Mutations in a nanobody modelled against a nucleotidyltransferase domain

The starting design was a nanobody (VHH) that lay along the N-terminal helix of a nucleotidyltransferase domain-containing protein from Pseudomonadota. All structures were computed, and the effect of each mutation was inferred from the predicted interface, not measured. Residues are numbered sequentially along each chain, without an antibody numbering scheme.

Target sequence: MTREAPHSEILAVLATLCERLPTTRWYGFGSFFNGRASFSDIDILAVSRDERESLDVRKALSELSSAWPIHLIVMTKDEAVETDFVARQGCRLLTGD

Starting nanobody: QVQLQESGGGLVQAGGSLRLSCAASGRTSSILVVGWFRQAPGKEREFVATVATSLNYEVYADFVKGRFTLSRDNAKNMVYLQMNSLKPEDTAVYYCGAIVKRGGSVTAGEYDYWGQGTQVTVSS

Computed backbone of the complex, before any changes:
Amino acid sequence: MTREAPHSEILAVLATLCERLPTTRWYGFGSFFNGRASFSDIDILAVSRDERESLDVRKALSELSSAWPIHLIVMTKDEAVETDFVARQGCRLLTGD
Amino acid sequence: QVQLQESGGGLVQAGGSLRLSCAASGRTSSILVVGWFRQAPGKEREFVATVATSLNYEVYADFVKGRFTLSRDNAKNMVYLQMNSLKPEDTAVYYCGAIVKRGGSVTAGEYDYWGQGTQVTVSS
């Protein structure tokens, strides 16, 4: 993929998700978010408060239309701590704070 | 229902700086994304930088190479493009554009509203 056309759509999709799920922490990882000129997927991590919120995250993404393949990983706060996923994958926080 | 107005363009020597502003009015709460584009004579409009209103993530075109920085003032409905280390090849009309909410669906990354543009001229 080239970097120009998908940026605005991807940001609009992510902004919509963040607006719908304000308690979820959203991170980006992988080649799209590390600034590479090409990428195959848009890698997103959602860290939820609990399992119910995790289900809501998956539903929200399934209801959005995107021209780009989003690779979504969803986990709870406890799972994120246990796996150390944010640090190991070099995830970048996309939402405030 | 959204109006955009750019300002801050002008004539500057190579190596100089300019700060462009994009002022939004109207139904500004509907804005999801603001982007900066530029168009030189005889060329197609090209992407410069973009940011979503609710994210801490800015995307820049490769040619920017750290020279330009986006910032926002949400209270004033302003987005800024700080342009440093300007080169003659940066000479263009700069436009801001906005993507607005579309009833909960996002189908394409096409901009709904555009400003009139502001001329930036970088002399050697």

The nanobody's Val33 in CDR1 and Thr50, Ala52, Leu55 and Tyr57 in CDR2 covered a hydrophobic stretch around target Leu11. Its Asn56 formed a backbone hydrogen bond with target Leu94, in a C-terminal loop. From CDR3, Lys101 made a salt bridge to target Glu19, and Tyr111 hydrogen-bonded to target Ser8. Each variant carried mutations in the nanobody and was compared with the parent sequence, the best design up to that point.

1. Mutating leucine 32 to serine and leucine 55 to phenylalanine was predicted to destabilize the complex severely. In the parent, Leu32 in CDR1 grazed the target helix, while Leu55 nestled against target Leu14, Ala15, Cys18 and Leu94. The variant could not be placed reliably, so no new contacts were available to explain the loss.

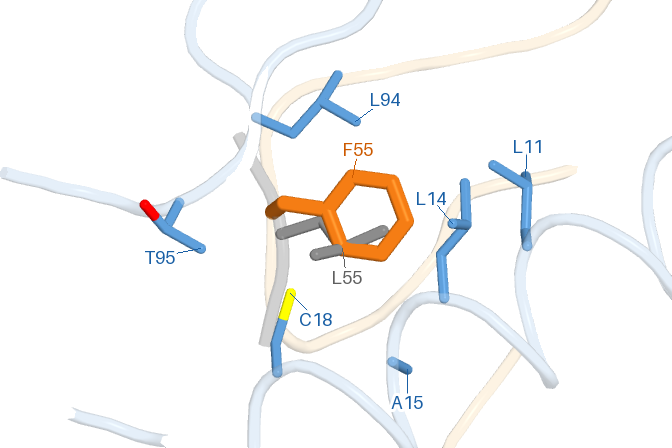
Leucine 55 to phenylalanine near target Leu14, Ala15, Cys18 and Leu94, with the old side chain in gray, the new one in orange and target residues in blue. Only one of the repeated predictions is pictured each time, with dashes for its possible hydrogen bonds; only those that persist from model to model count as bonds in the text.

2. Changing tyrosine 57 to phenylalanine and threonine 107 to proline was predicted to boost binding. Phe57 kept tyrosine's contacts with target Leu11, Phe33, Arg92 and Leu94 and added Phe32; a ring without a hydroxyl may have suited this largely nonpolar site. In CDR3, Pro107 rested on target Ala12, whereas threonine had only skirted the surface. Asn56 also gained a hydrogen bond from its backbone to target Arg92. Both mutations were carried forward, their contributions unresolved.

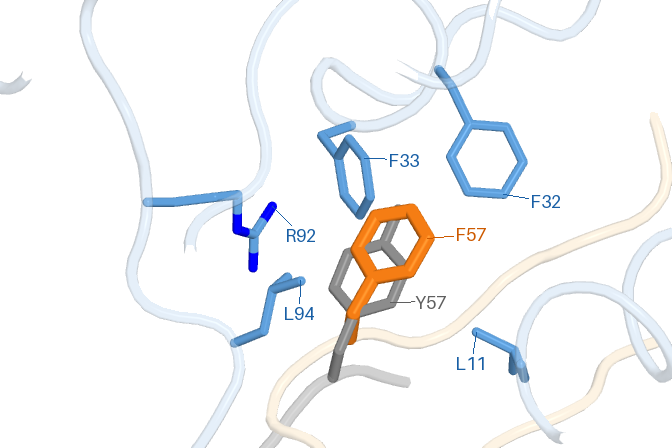
Tyrosine 57 to phenylalanine among target Leu11, Phe32, Phe33, Arg92 and Leu94.

3. With threonine 50 mutated to tryptophan and glycine 109 to lysine, the nanobody was much less likely to bind, by the model. Thr50 had sat against target Leu11, and Gly109 in CDR3 had lain close to target Ser8 and Glu9. No dependable pose emerged. Either larger side chain might have crowded the helix.

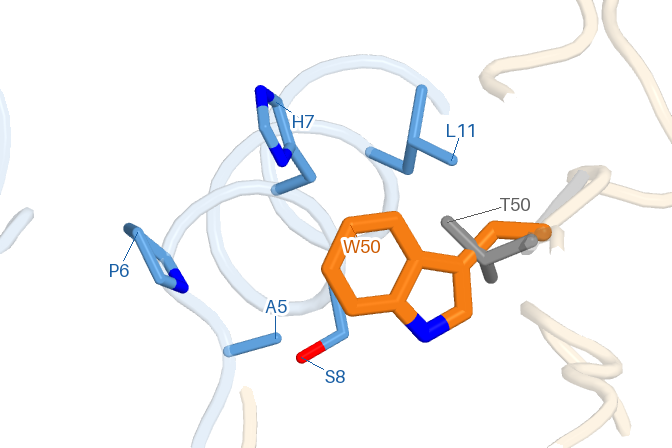
Threonine 50 to tryptophan beside target His7, Ser8 and Leu11.

4. The combination of leucine 32 to tyrosine and threonine 50 to serine was predicted to be deleterious. Tyr32 replaced light contacts along the helix with a hydrogen bond to target Glu19. Ser50, lacking threonine's methyl group, only brushed target His7 and Leu11. The new bond evidently did not offset the cost of looser packing or of accommodating the ring.

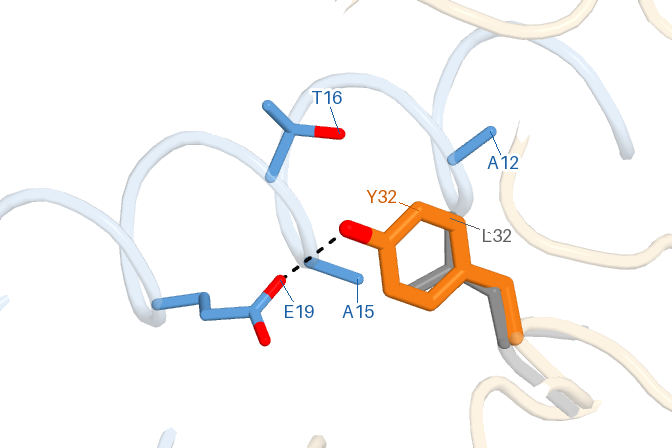
Leucine 32 to tyrosine near target Ala12, Ala15, Thr16 and Glu19.

5. Threonine 50 to serine, paired with glycine 104 to proline, was predicted to be neutral. Ser50 traded packing against target Leu11 for a hydrogen bond to target Ser8, and Pro104 in CDR3 lost glycine's faint contact with target Arg20. Serine thus appeared tolerable, which cast suspicion on Tyr32 in the preceding variant without isolating it. The parent sequence was retained.

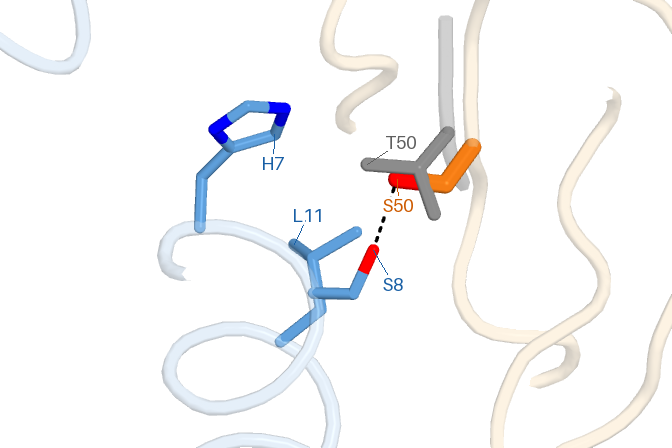
Threonine 50 to serine beside target His7, Ser8 and Leu11.

6. Mutation of leucine 55 to tyrosine and tyrosine 111 to glutamine was predicted to diminish binding. Tyr55 met target Ala15 and Cys18 but gave up Leu14 and Leu94, and neighbouring Asn56 lost its hydrogen bonds to the target loop. Gln111 preserved neither the hydrogen bond nor the close packing with target Ser8. Disruption at either site could have accounted for the result.

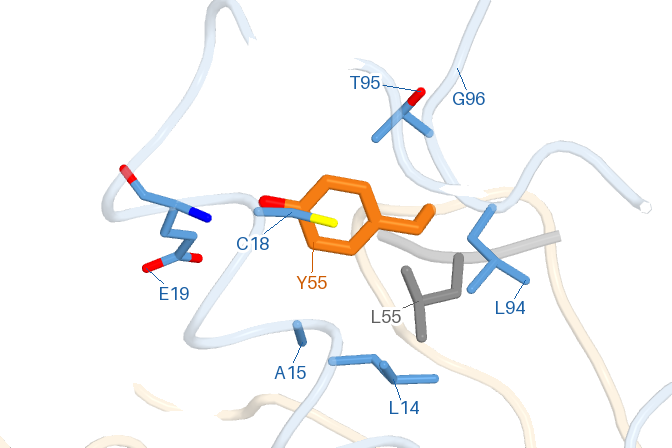
Leucine 55 to tyrosine near target Leu14, Ala15, Cys18 and Leu94.

7. Valine 59 to proline together with lysine 101 to arginine was predicted to stabilize the complex. Pro59 in CDR2 contacted target His7 and Leu11, as valine had, and Arg101 preserved the salt bridge to target Glu19. Nearby, Ser54 settled against that glutamate and Asn56 gained a hydrogen bond to the backbone of target Gly96, although Pro107 left target Ala12. Proline may have stiffened the backbone, or arginine's broad guanidinium group may have held the carboxylate better. Both mutations entered the parent sequence.

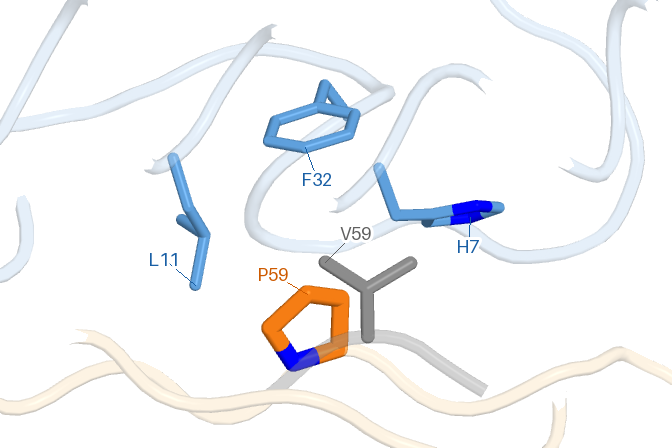
Valine 59 to proline near target His7, Leu11 and Phe32.

8. Replacing leucine 55 with glycine and phenylalanine 57 with methionine was predicted to be very harmful. The nanobody adopted a different pose, in which Gly55 only grazed target Glu51 and Met57 had no consistent partner. Removing the leucine side chain and the aromatic ring together probably stripped away the hydrophobic anchor around target Leu11.

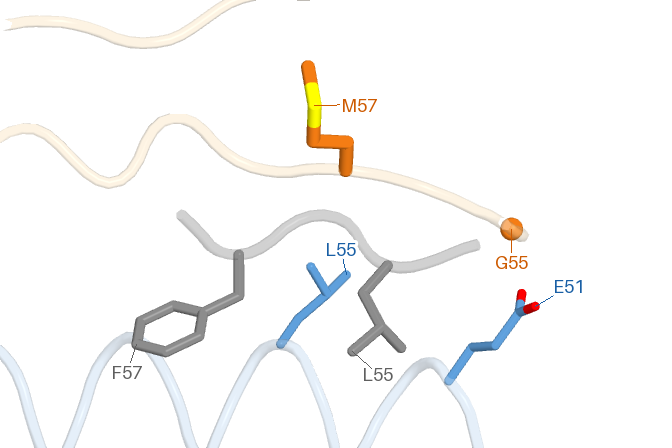
Leucine 55 to glycine and phenylalanine 57 to methionine, with the old nanobody overlaid on the new pose and the target's Glu51 and Leu55 drawn.

9. A variant with threonine 50 to glutamine and asparagine 56 to glutamine was less likely to bind, by the model. Gln50 added contact with target Ser8, but Tyr111 lost its hydrogen bond to that residue. Gln56 kept the backbone pairing with target Leu94 and leaned on Thr95, while losing the bonds to Arg92 and Gly96. The longer side chains may have displaced existing interactions.

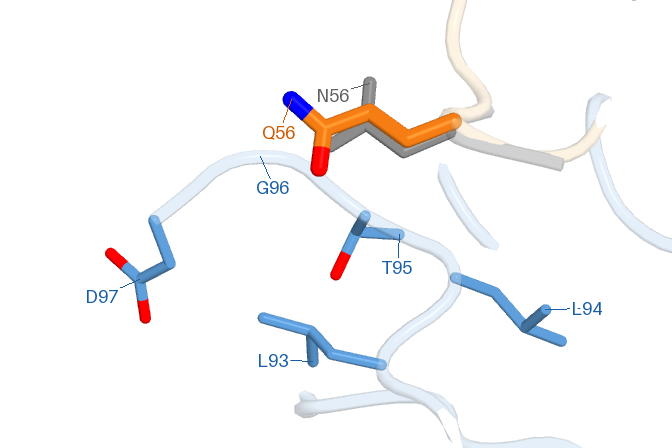
Asparagine 56 to glutamine beside the target loop from Leu93 to Asp97.

10. Arginine 101 to asparagine and alanine 108 to histidine were jointly predicted to destabilize the complex. The salt bridge to target Glu19 became an uncharged hydrogen bond, and Leu32 and Ser54 lost their packing against the helix. His108 in CDR3, like alanine, scarcely reached target Glu9. Loss of the charge pair was the likelier explanation.

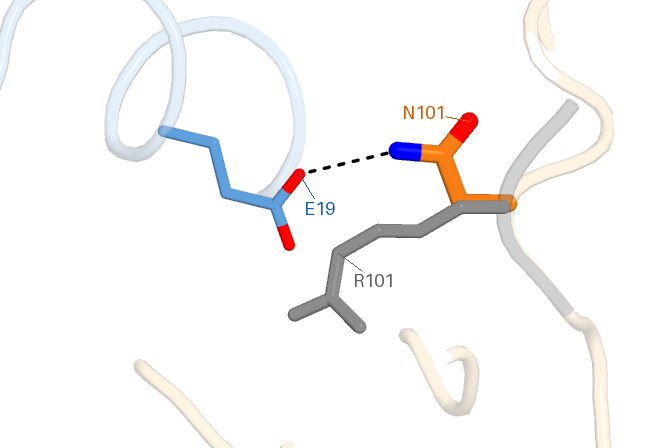
Arginine 101 to asparagine opposite target Glu19.

11. Mutating serine 54 to asparagine and alanine 108 to valine was predicted to be harmless. Ser54 had hydrogen-bonded to target Glu19; Asn54 instead lay against target Ala15 and bonded to its backbone, apparently an even exchange. Val108 remained at the fringe of the interface. Neither mutation was kept.

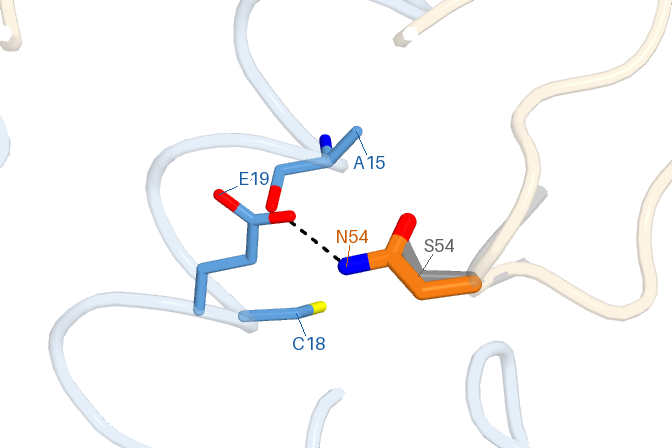
Serine 54 to asparagine near target Ala15, Cys18 and Glu19.

12. Binding was predicted to diminish sharply with threonine 50 to arginine and tyrosine 111 to asparagine. Arg50 added hydrogen bonds to target Ser8 and the backbone of target Glu4. However, Asn111 lost tyrosine's hold on Ser8, and framework residue Phe47 shifted from target His7 to Glu4. The added bonds may have been outweighed by the missing ring or by a bulky charge beside target Leu11.

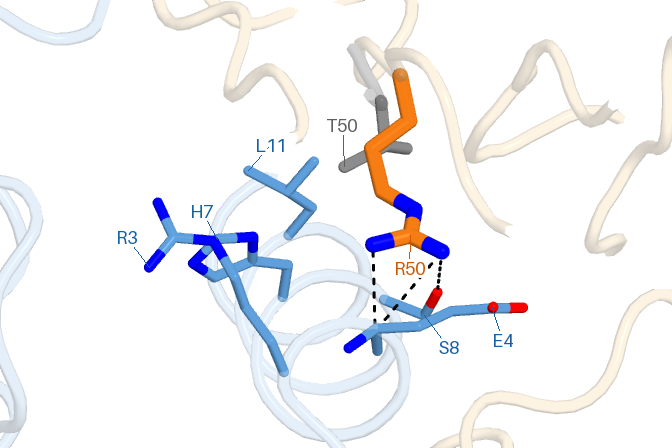
Threonine 50 to arginine near target Glu4, His7, Ser8 and Leu11.

13. The mutations leucine 55 to isoleucine and asparagine 56 to aspartate were predicted to leave stability about unchanged. Ile55 lost target Leu11 but retained Leu14, Ala15, Cys18 and Leu94. Asp56 kept only the backbone pairing with target Leu94, suggesting that the bonds to Arg92 and Gly96 were dispensable when side-chain sizes were preserved. The parent sequence remained in place.

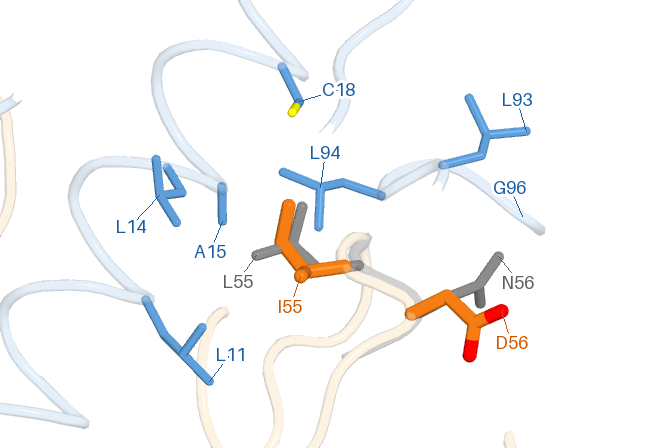
Leucine 55 to isoleucine and asparagine 56 to aspartate near target Leu14, Cys18, Leu94 and Gly96.

14. Combining leucine 55 to phenylalanine with valine 106 to methionine was predicted to be harmful. Phe55 touched the same target residues as leucine, and Met106 in CDR3 moved from target Ala12 to a wider patch including Val13, Leu17 and Leu64. Ser54 lost its packing against target Glu19, but the contacts otherwise did little to explain the outcome. It was consistent with the earlier variants bearing a ring at position 55.

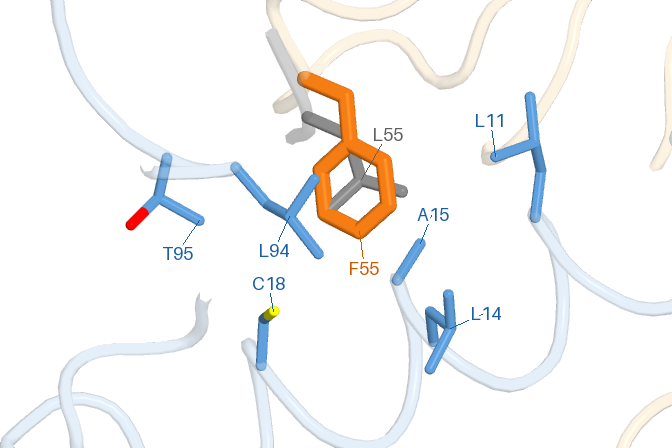
Leucine 55 to phenylalanine among target Leu11, Leu14, Ala15, Cys18 and Leu94.

15. A neutral effect was predicted for valine 51 to arginine with leucine 55 to isoleucine. Arg51 in CDR2, like valine, made only marginal contact with target Leu11, so its charge probably lay outside the interface. Ile55 again retained leucine's partners apart from Leu11, and Asn56 lost its bonds to target Arg92 and Gly96 at no evident cost. The variant was not carried forward.

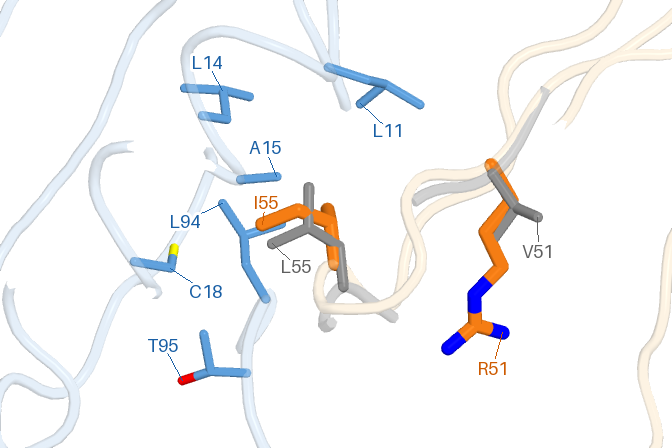
Valine 51 to arginine and leucine 55 to isoleucine near target Leu11, Leu14, Cys18 and Leu94.

16. Changing threonine 50 to arginine and arginine 101 to histidine made the nanobody far less likely to bind, by the model. Arg50 lay against target Ser8 and Leu11, and both it and Phe47 lost contact with target His7. His101, shorter than arginine and usually uncharged, offered target Glu19 only a hydrogen bond. Crowding at position 50 and loss of the salt bridge may both have contributed.

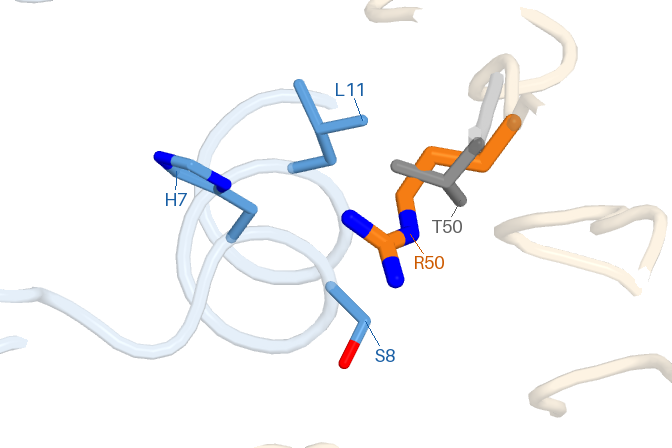
Threonine 50 to arginine beside target His7, Ser8 and Leu11.

17. Leucine 55 to threonine with asparagine 56 to leucine was predicted to be highly deleterious. The pose shifted, and neither new residue held a lasting contact, so the hydrophobic packing and the backbone pairing with target Leu94 both disappeared. Threonine was probably too small and polar for its site, and leucine may have disfavored the local backbone shape.

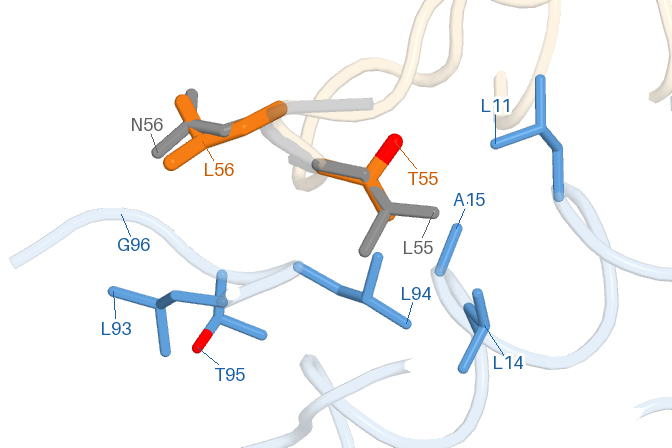
Leucine 55 to threonine and asparagine 56 to leucine near target Leu14, Ala15, Leu94 and Gly96.

18. Mutation of alanine 52 to phenylalanine and serine 54 to threonine was predicted to destabilize the complex greatly. Phe52 still contacted target Leu11, but Val33 lost that residue, Thr50 lost target His7 and Leu32 lost target Ala12. Thr54 touched target Glu19 without serine's hydrogen bond. The pattern suggested that the ring wedged its neighbours away from the helix, although its effect was not isolated.

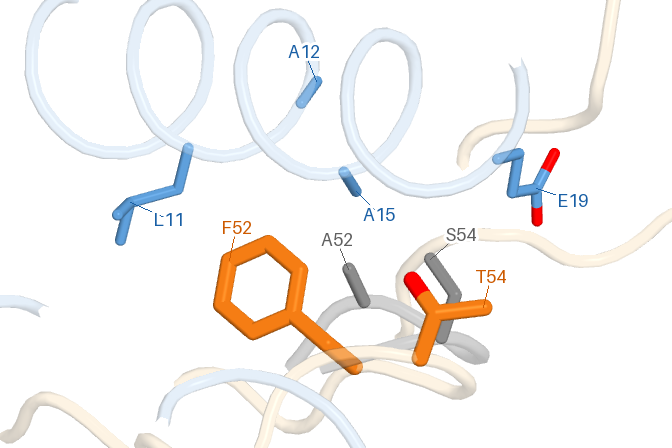
Alanine 52 to phenylalanine and serine 54 to threonine near target Leu11, Ala12, Ala15 and Glu19.

The best design overall was variant 7, which carried tyrosine 57 to phenylalanine, valine 59 to proline, lysine 101 to arginine and threonine 107 to proline. By the model, it was far more likely to bind than the starting design, although confidence in its interface was moderate.

Final nanobody: QVQLQESGGGLVQAGGSLRLSCAASGRTSSILVVGWFRQAPGKEREFVATVATSLNFEPYADFVKGRFTLSRDNAKNMVYLQMNSLKPEDTAVYYCGAIVRRGGSVPAGEYDYWGQGTQVTVSS

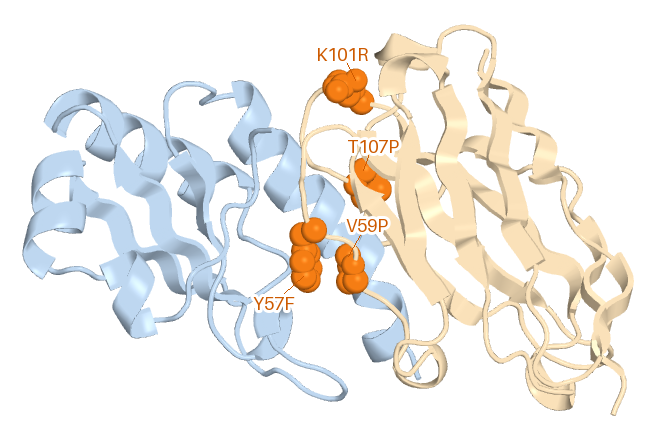
The final complex, with the target in pale blue, the nanobody in pale orange and side chains that differ from the start as orange spheres.

Because mutations came in pairs, preferences at single positions remained inferences. The predictions favored a hydrophobic CDR2 against the target's Leu11, Leu14, Phe32, Phe33 and Leu94, with leucine or isoleucine at nanobody position 55 and phenylalanine at 57. Small residues at 50 and 52 suited the close approach to the helix, and asparagine or aspartate at 56 supported backbone pairing with the target loop. Around this core, the favored arrangement had a positive charge at 101 for target Glu19, tyrosine at 111 for target Ser8, and prolines at 59 and 107.

The predictions disfavored bulky residues at 50 and 52, aromatic or small residues at 55, and loss of the salt bridge or of the tyrosine at 111. Extra contacts alone did not mark a better variant; the modelled target favored side chains that fitted its helix without displacing their neighbours.